# Designing a minibinder against Nep1

The target is the ribosomal RNA small subunit methyltransferase Nep1, from unclassified Thermoplasmata: MLTLVLAEAEVERMPAELCHHPAVIAHARQRGKQPRQILLDSNYHHAAMTNLPEGRRRGRPDITHLFLLTALESIVNKQGQLNILIHTRYDELITVHPNTRIMRNYERFLGLLEQLFENHAVPDKKQPLLTLTEDISLKEIIERQHADCIIVLSKDGILVDLPQYLKKIHTKKNNHLLCVIGGFPSGQLHTDLTMITTEKISVYKEMLPVWTVASEILVNYGNMCR

The starting binder has 91 residues: SYTREDAAREARRVFGAVAREALAAIEAYFAEAGKLDYDSIYDLLQLARRYRRGAFSEENLLQHIRLAFDGDSERAEALFREIEEFIERSR

This is the structural model for those sequences.
């Protein structure tokens, strides 16, 4: 079984300090919503983000969108072997049912996330495909999974040959692998996972997009389990 | 838009038993600046929770407070010290 955790994902509702900015007001109006109801998105709101702390990192729901499309449509997921978890920069957990189909249209995906933040479940609370839980740390999310191995993907990790590495760590006692991928375009996790991390690894010598790292893990995990 | 009740709920997550005192102090800082606004207070409380959990450096939290007060570094540093004191009292 493979668990993928998209950690410290840069998905957030519009910060209060930006709600008066003309670019934010205009975009909210186009969407028929109040500024606090739309997601921060650097493609639309970069002019408002000039003095925003961590502004080069924030407002990237597109990363989460591509990650979800990649993971949910993977062979590992279709075989019932994948668990997908998203941790946001505000210590929120998004759970994702394996049967979830994410729309390919980005604007509709933003609407889906806006509904999720409003209602804490989509399409509804009785049979949710996505759920939102507030006030849960990245460390607690990971610990609740009771994984046999916890691998953090990072550019500054030990460079490995991923097929050989997975064969080495996959044993009769190590049936549940958990991989942490940063849900941000650059930088490092703010959360210190050292005490619970089995190993920090890199799969390539250069920076890779989040969805590329996810695809490498999914393909090589699936091949190993055959 | 968040209410005072939303902020009180968030303050309990950050400060526990001293949450009522902590929220009142934070409200006073925002009111003194003429910026009392529960959306801003709620956002600050979420960041204070991450700071308490070790998810942020001191500098990161301070930068976020400075944004809330239009770059007023003295006010931001004073409020940061209050937040630290309330965190310690909640232990």
């Amino acid at each position: 079984m493979l668990t993928l955790v998209l950690a410290e994902a840069e998905v957030e509702r519009m910060p209060a300090e930006l709600c008066h900015h003309p670019a934010v007001i205009a975009h909210a109006r186009q969407r028929g919503k109040q500024p606090r109801q739309i997601l921060l998105d650097s493609n639309y709101h970069h002019a408002a983000m000039t003095n925003l702390p961590e502004g080069r990192r924030r407002g990237r729901p597109d990363i989460t969108h591509l990650f979800l499309l990649t993971a949910l449509e993977s062979i590992v997921n279709k075989q019932g072997q994948l668990n997908i978890l998203i941790h946001t920069r505000y210590d929120e957990l998004i759970t994702v049912h394996p049967n979830t189909r994410i729309m390919r249209n980005y604007e509709r995906f933003l609407g889906l996330l806006e509904q999720l933040f409003e209602n804490h479940a989509v399409p509804d609370k009785k049979q949710p495909l996505l759920t939102l839980t507030e006030d849960i740390s990245l460390k607690e999310i990971i610990e609740r999974q009771h994984a046999d191995c916890i691998i953090v993907l990072s550019k500054d990790g030990i460079l490995v040959d991923l097929p050989q590495y997975l064969k080495k760590i996959h044993t009769k006692k190590n049936n549940h692998l958990l991989c942490v991928i940063g849900g941000f375009p650059s930088g490092q996790l703010h959360t210190d996972l050292t005490m619970i991390t089995t190993e920090k690894i890199s799969v390539y010598k250069e920076m890779l997009p989040v969805w590329t790292v996810a695809s490498e893990i999914l393909v090589n995990y699936g091949n190993m389990c055959r | 838009s968040y209410t005072r009740e939303d902020a009180a709920r968030e303050a309990r997550r950050v400060f526990g038993a001293v949450a009522r005192e902590a929220l009142a102090a934070i409200e006073a800082y925002f009111a003194e600046a003429g910026k009392l606004d529960y959306d801003s207070i709620y956002d600050l409380l979420q960041l204070a929770r991450r700071y308490r959990r070790g998810a942020f450096s001191e500098e990161n939290l301070l930068q976020h407070i400075r944004l809330a007060f239009d770059g007023d570094s003295e006010r931001a540093e004073a409020l940061f010290r209050e937040i630290e004191e309330f965190i310690e009292r909640s232990r």

The site combines helical target residues (A16, E17, R36), loops (around P53, Y90, D135 and H190) and the strand residue D91. The binder meets it mainly with helices 3 and 4. All structures and outcomes here are computed, with no experiment behind them. Each round mutates the reference, meaning the best binder so far.

1. What does N60D do? Binder N60, in helix 4, only grazes target E54 and H190. The variant scores far below the reference and has no reliable binding pose. A new negative charge near E54 may be repelled.

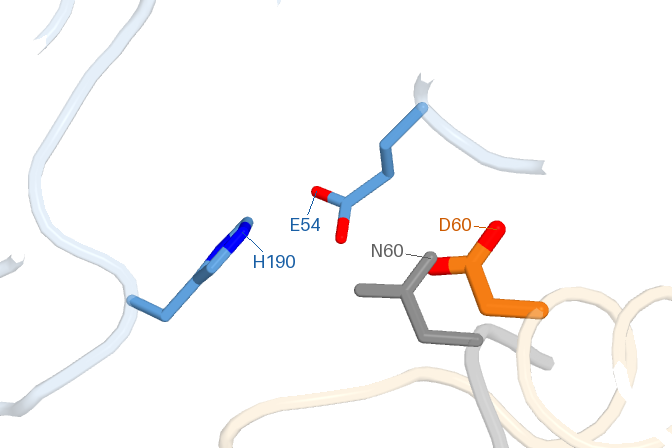
N60D near target E54 and H190, with the old side chain gray, the new one orange and target residues blue. Here and below, any dashes link polar atoms that lie close in one sampled model; a bond that most other predictions lack is treated as absent in the text.

2. How does G54L fare? This loop glycine of the binder brushes target H190. Predicted affinity falls sharply, and the model cannot place the binder with confidence. The loop may need glycine's flexibility or lack room for leucine.

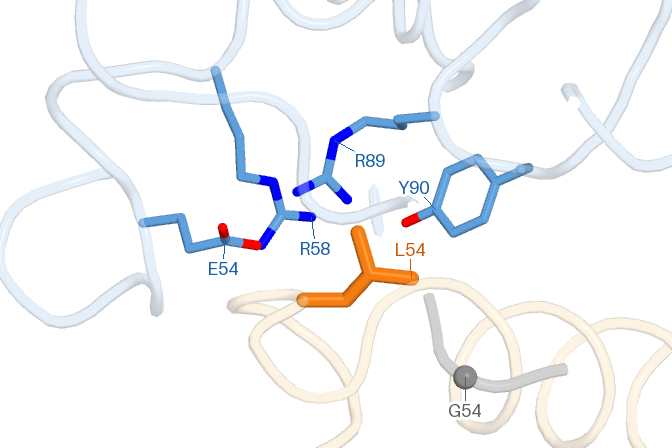
G54L overlaid on the earlier pose, with target E54, R58, R89 and Y90.

3. What comes of pairing L47E with R49M? In helix 3, L47 rests against target Y90, while R49 forms a salt bridge with target D135 and a hydrogen bond to Y90's backbone. The pair scores above the reference, and both mutations are kept. E47 still packs on Y90, adds a hydrogen bond to it, and bridges to target R58 and R89; M49 makes no lasting contact. Elsewhere, binder R50 and F56 engage target E54, while binder Y2 and R13 lose contacts. An acid between two arginines plausibly explains the gain, though neither mutation is tested alone.

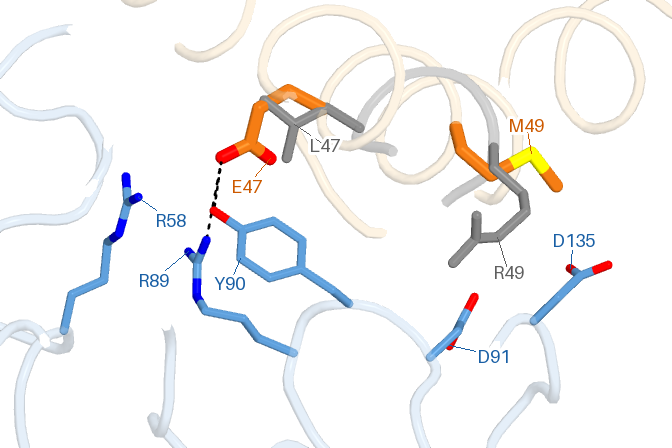
L47E and R49M with target R58, R89, Y90, D91 and D135.

4. What about E47K, R50S and N60R together? Binder E47 pairs with the target's two arginines, R50 binds target E54 and the backbone of R89, and N60 now lies against target P53. The result is far inferior by the score, with no dependable pose. Lysine facing arginines is a likely culprit, but all three mutations could contribute.

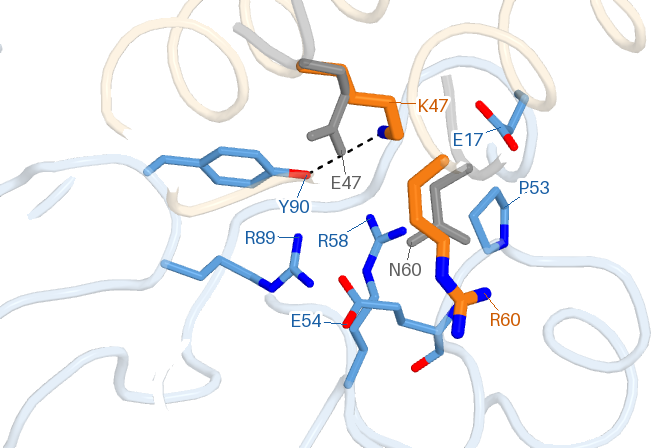
N60R and E47K with target E17, P53, E54, R58, R89 and Y90.

5. How does H64W affect helix 4? Binder H64 makes only glancing contact with target E17 and P53. The mutation is expected to hurt badly, and no convincing complex emerges. Tryptophan may be awkwardly large here.

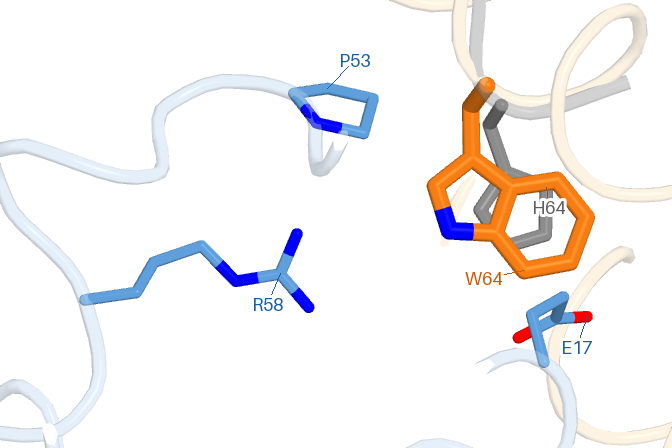
H64W overlaid on the earlier pose, with target E17, P53 and R58.

6. What happens with D39P, E47A and F56H? Binder D39 forms a salt bridge with target R36, E47 holds target R58 and R89, and F56 covers target P53 and E54. Predicted affinity falls steeply, leaving the pose uncertain. Removing two paired acids, putting proline in a helix and making a packing ring more polar could each be costly.

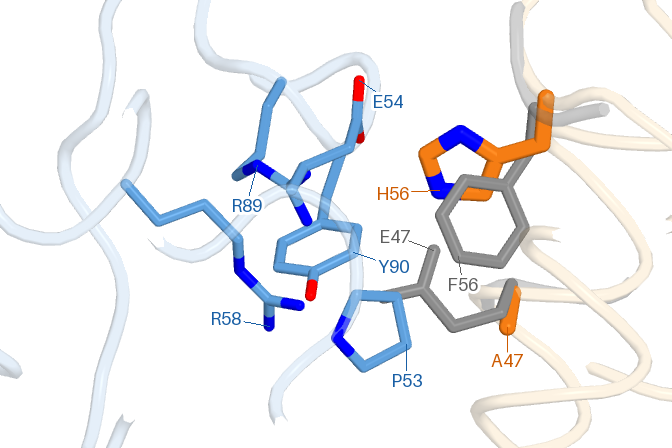
E47A and F56H overlaid on the earlier pose, with target P53, E54, R58, R89 and Y90.

7. How does N60D behave in the current reference? Binder N60 sits against target P53. This variant scores below the reference, though less severely than in round 1. D60 keeps the P53 contact but lies close to target E54, which supports the idea of charge repulsion.

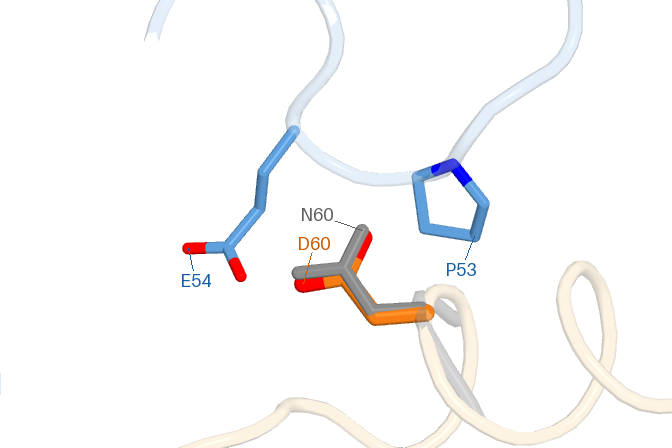
N60D with target P53 and E54.

8. What do D43L and Q46I do to helix 3? Binder D43 bonds to the backbone of target A16 and pairs with R36, despite lying near the acidic E17. Binder Q46 leans on target Y90. The variant scores far below the reference and finds no trustworthy pose. Leucine cannot replace either of D43's bonds, and branched isoleucine may also suit the helix poorly.

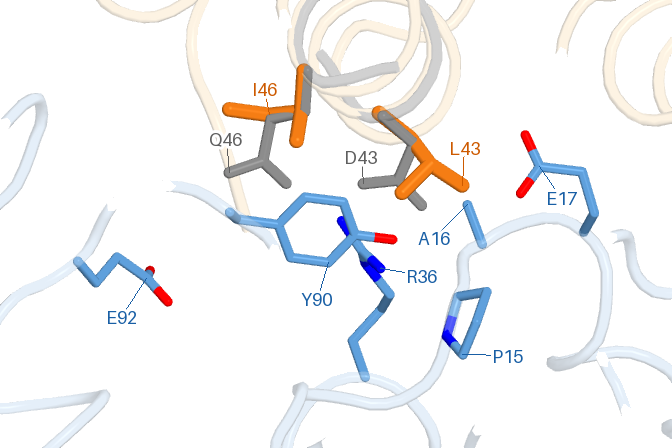
D43L and Q46I overlaid on the earlier pose, with target A16, E17, R36 and Y90.

9. What is the effect of D37S? This binder loop residue has no consistent contact with the target. Predicted affinity rises, and S37 joins the reference. It makes no steady contact either, but nearby binder S40 gains a hydrogen bond to target E17. The effect seems indirect, perhaps a subtle repositioning of the start of helix 3.

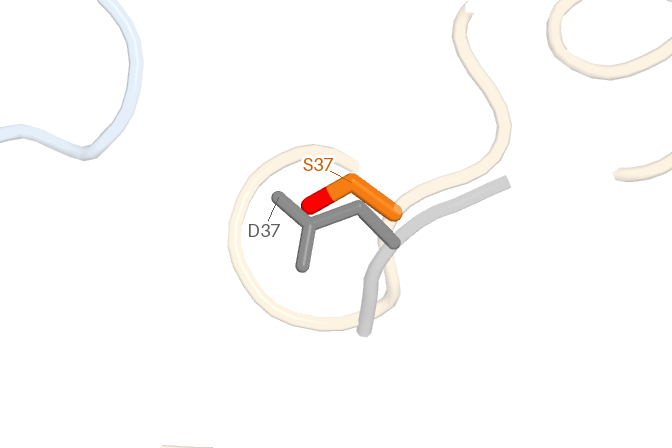
D37S, with no target residue close enough to draw.

10. How do E47F and R50H fare? Both binder residues touch target Y90, and between them they form salt bridges with target E54, R58 and R89. The pair is expected to hurt greatly, and the model settles on no clear pose. Rings might pack on tyrosine, but probably cannot make up for the lost charge pairs.

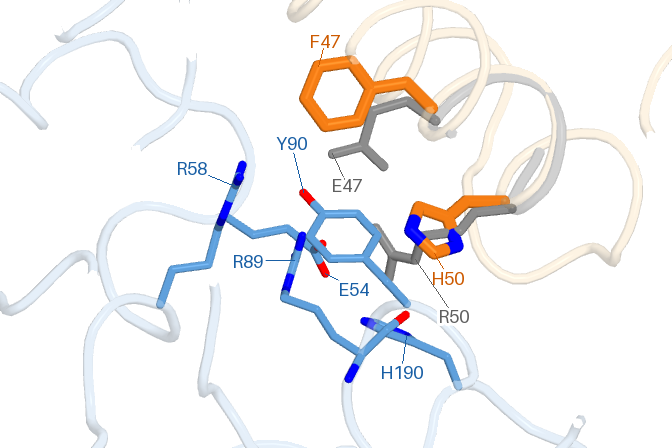
R50H and E47F overlaid on the earlier pose, with target E54, R58, R89 and Y90.

11. What follows from Q46L, A55K and H64W? Binder Q46 contacts target Y90, while A55 and H64 just skim target H190 and P53, respectively. The combination is inferior by the score. Yet L46 keeps the Y90 contact, K55 bridges to target D91 and packs on H190 and T191, and W64 presses on target E17 and P53. These contacts don't explain the loss, though round 5 casts suspicion on the tryptophan.

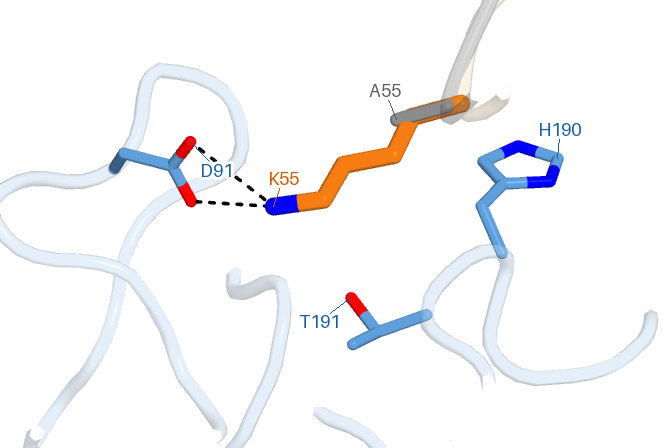
A55K with target D91, H190 and T191.

12. And Q46L and A55K with A68V? The first two positions start as in round 11, and binder A68, in helix 4, touches target E17. This set scores above the reference, so all three are carried forward. L46 and K55 repeat their round 11 contacts, and V68 stays against E17. Binder R53 again gains a bridge to target D135, and binder D39 adds a backbone hydrogen bond to target R36. Lysine's reach and charge seem to suit D91, but the difference from round 11 lies in keeping H64, adding V68, or both.

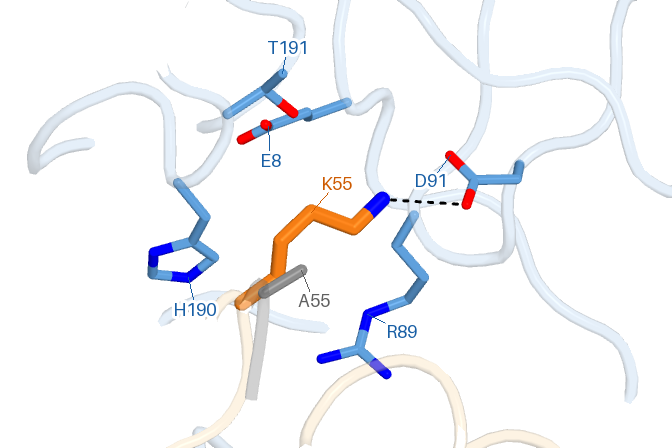
A55K with target R89, D91, H190 and T191.

13. Where do A22G, F56A and H64W lead? Binder A22, in helix 2, is off the interface, F56 lies over target P53 and E54, and H64 grazes target E17 and P53. Predicted affinity falls a long way, with no credible pose. Glycine may loosen the helix, alanine gives up the ring's packing, and tryptophan is already suspect.

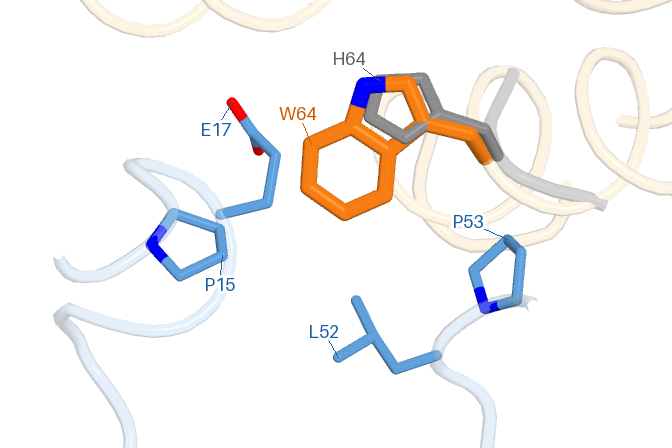
H64W with target P15, E17, L52 and P53.

14. What does A24R change? Binder A24, also in helix 2, makes no regular target contact. The variant scores about level with the reference and is not kept. R24 does not engage the target either, which probably explains the tie.

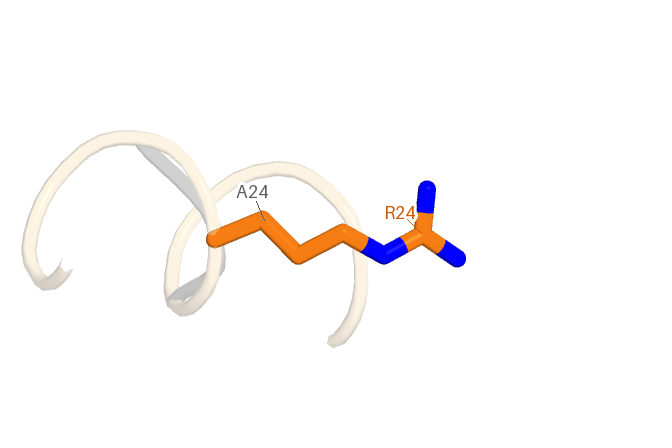
A24R, with no target residue near enough to show.

15. What about L36F with H64W? Binder L36 sits in a loop without stable target contact, and H64 lightly touches target E17 and P53. The pair scores below the reference. F36 gains no steady contact, while W64 packs on target E17, L52 and P53, and binder L67 loses its hold on E17. Tryptophan may displace useful packing, though F36 could share the blame.

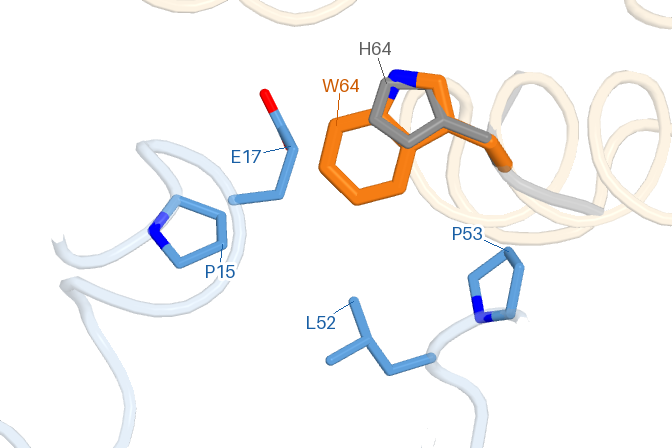
H64W with target P15, E17, L52 and P53.

The best design comes from round 12 and carries D37S, Q46L, L47E, R49M, A55K and A68V. It scores far above the start, with a confidently predicted interface: SYTREDAAREARRVFGAVAREALAAIEAYFAEAGKLSYDSIYDLLLEAMRYRRGKFSEENLLQHIRLVFDGDSERAEALFREIEEFIERSR

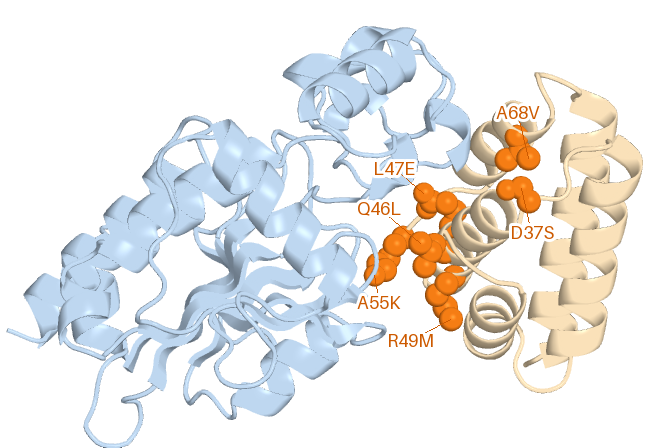
The final complex, with the target pale blue, the binder pale orange and the changed side chains as orange spheres.

The predictions favor a binder that matches this target's patchwork of charges. That means acids at binder 39 and 43 for target R36, and glutamate at 47 for target R58 and R89. Basic side chains at binder 13, 50, 53 and 55 meet target E54, D91 and D135. Around these pairs, leucine at binder 46 packs on target Y90, phenylalanine at 56 covers target P53, and leucine at 67 and valine at 68 rest on target E17. Serine at binder 37 is favored, apparently indirectly. Many of these preferences rest on modelled contacts or grouped mutations.

The predictions argue against an acid at binder 60, leucine in place of glycine at 54, and mutation sets that strip the charge pairs or the ring at 56. Tryptophan at 64 is also best avoided: every variant carrying it scores below its reference, even when it adds contacts.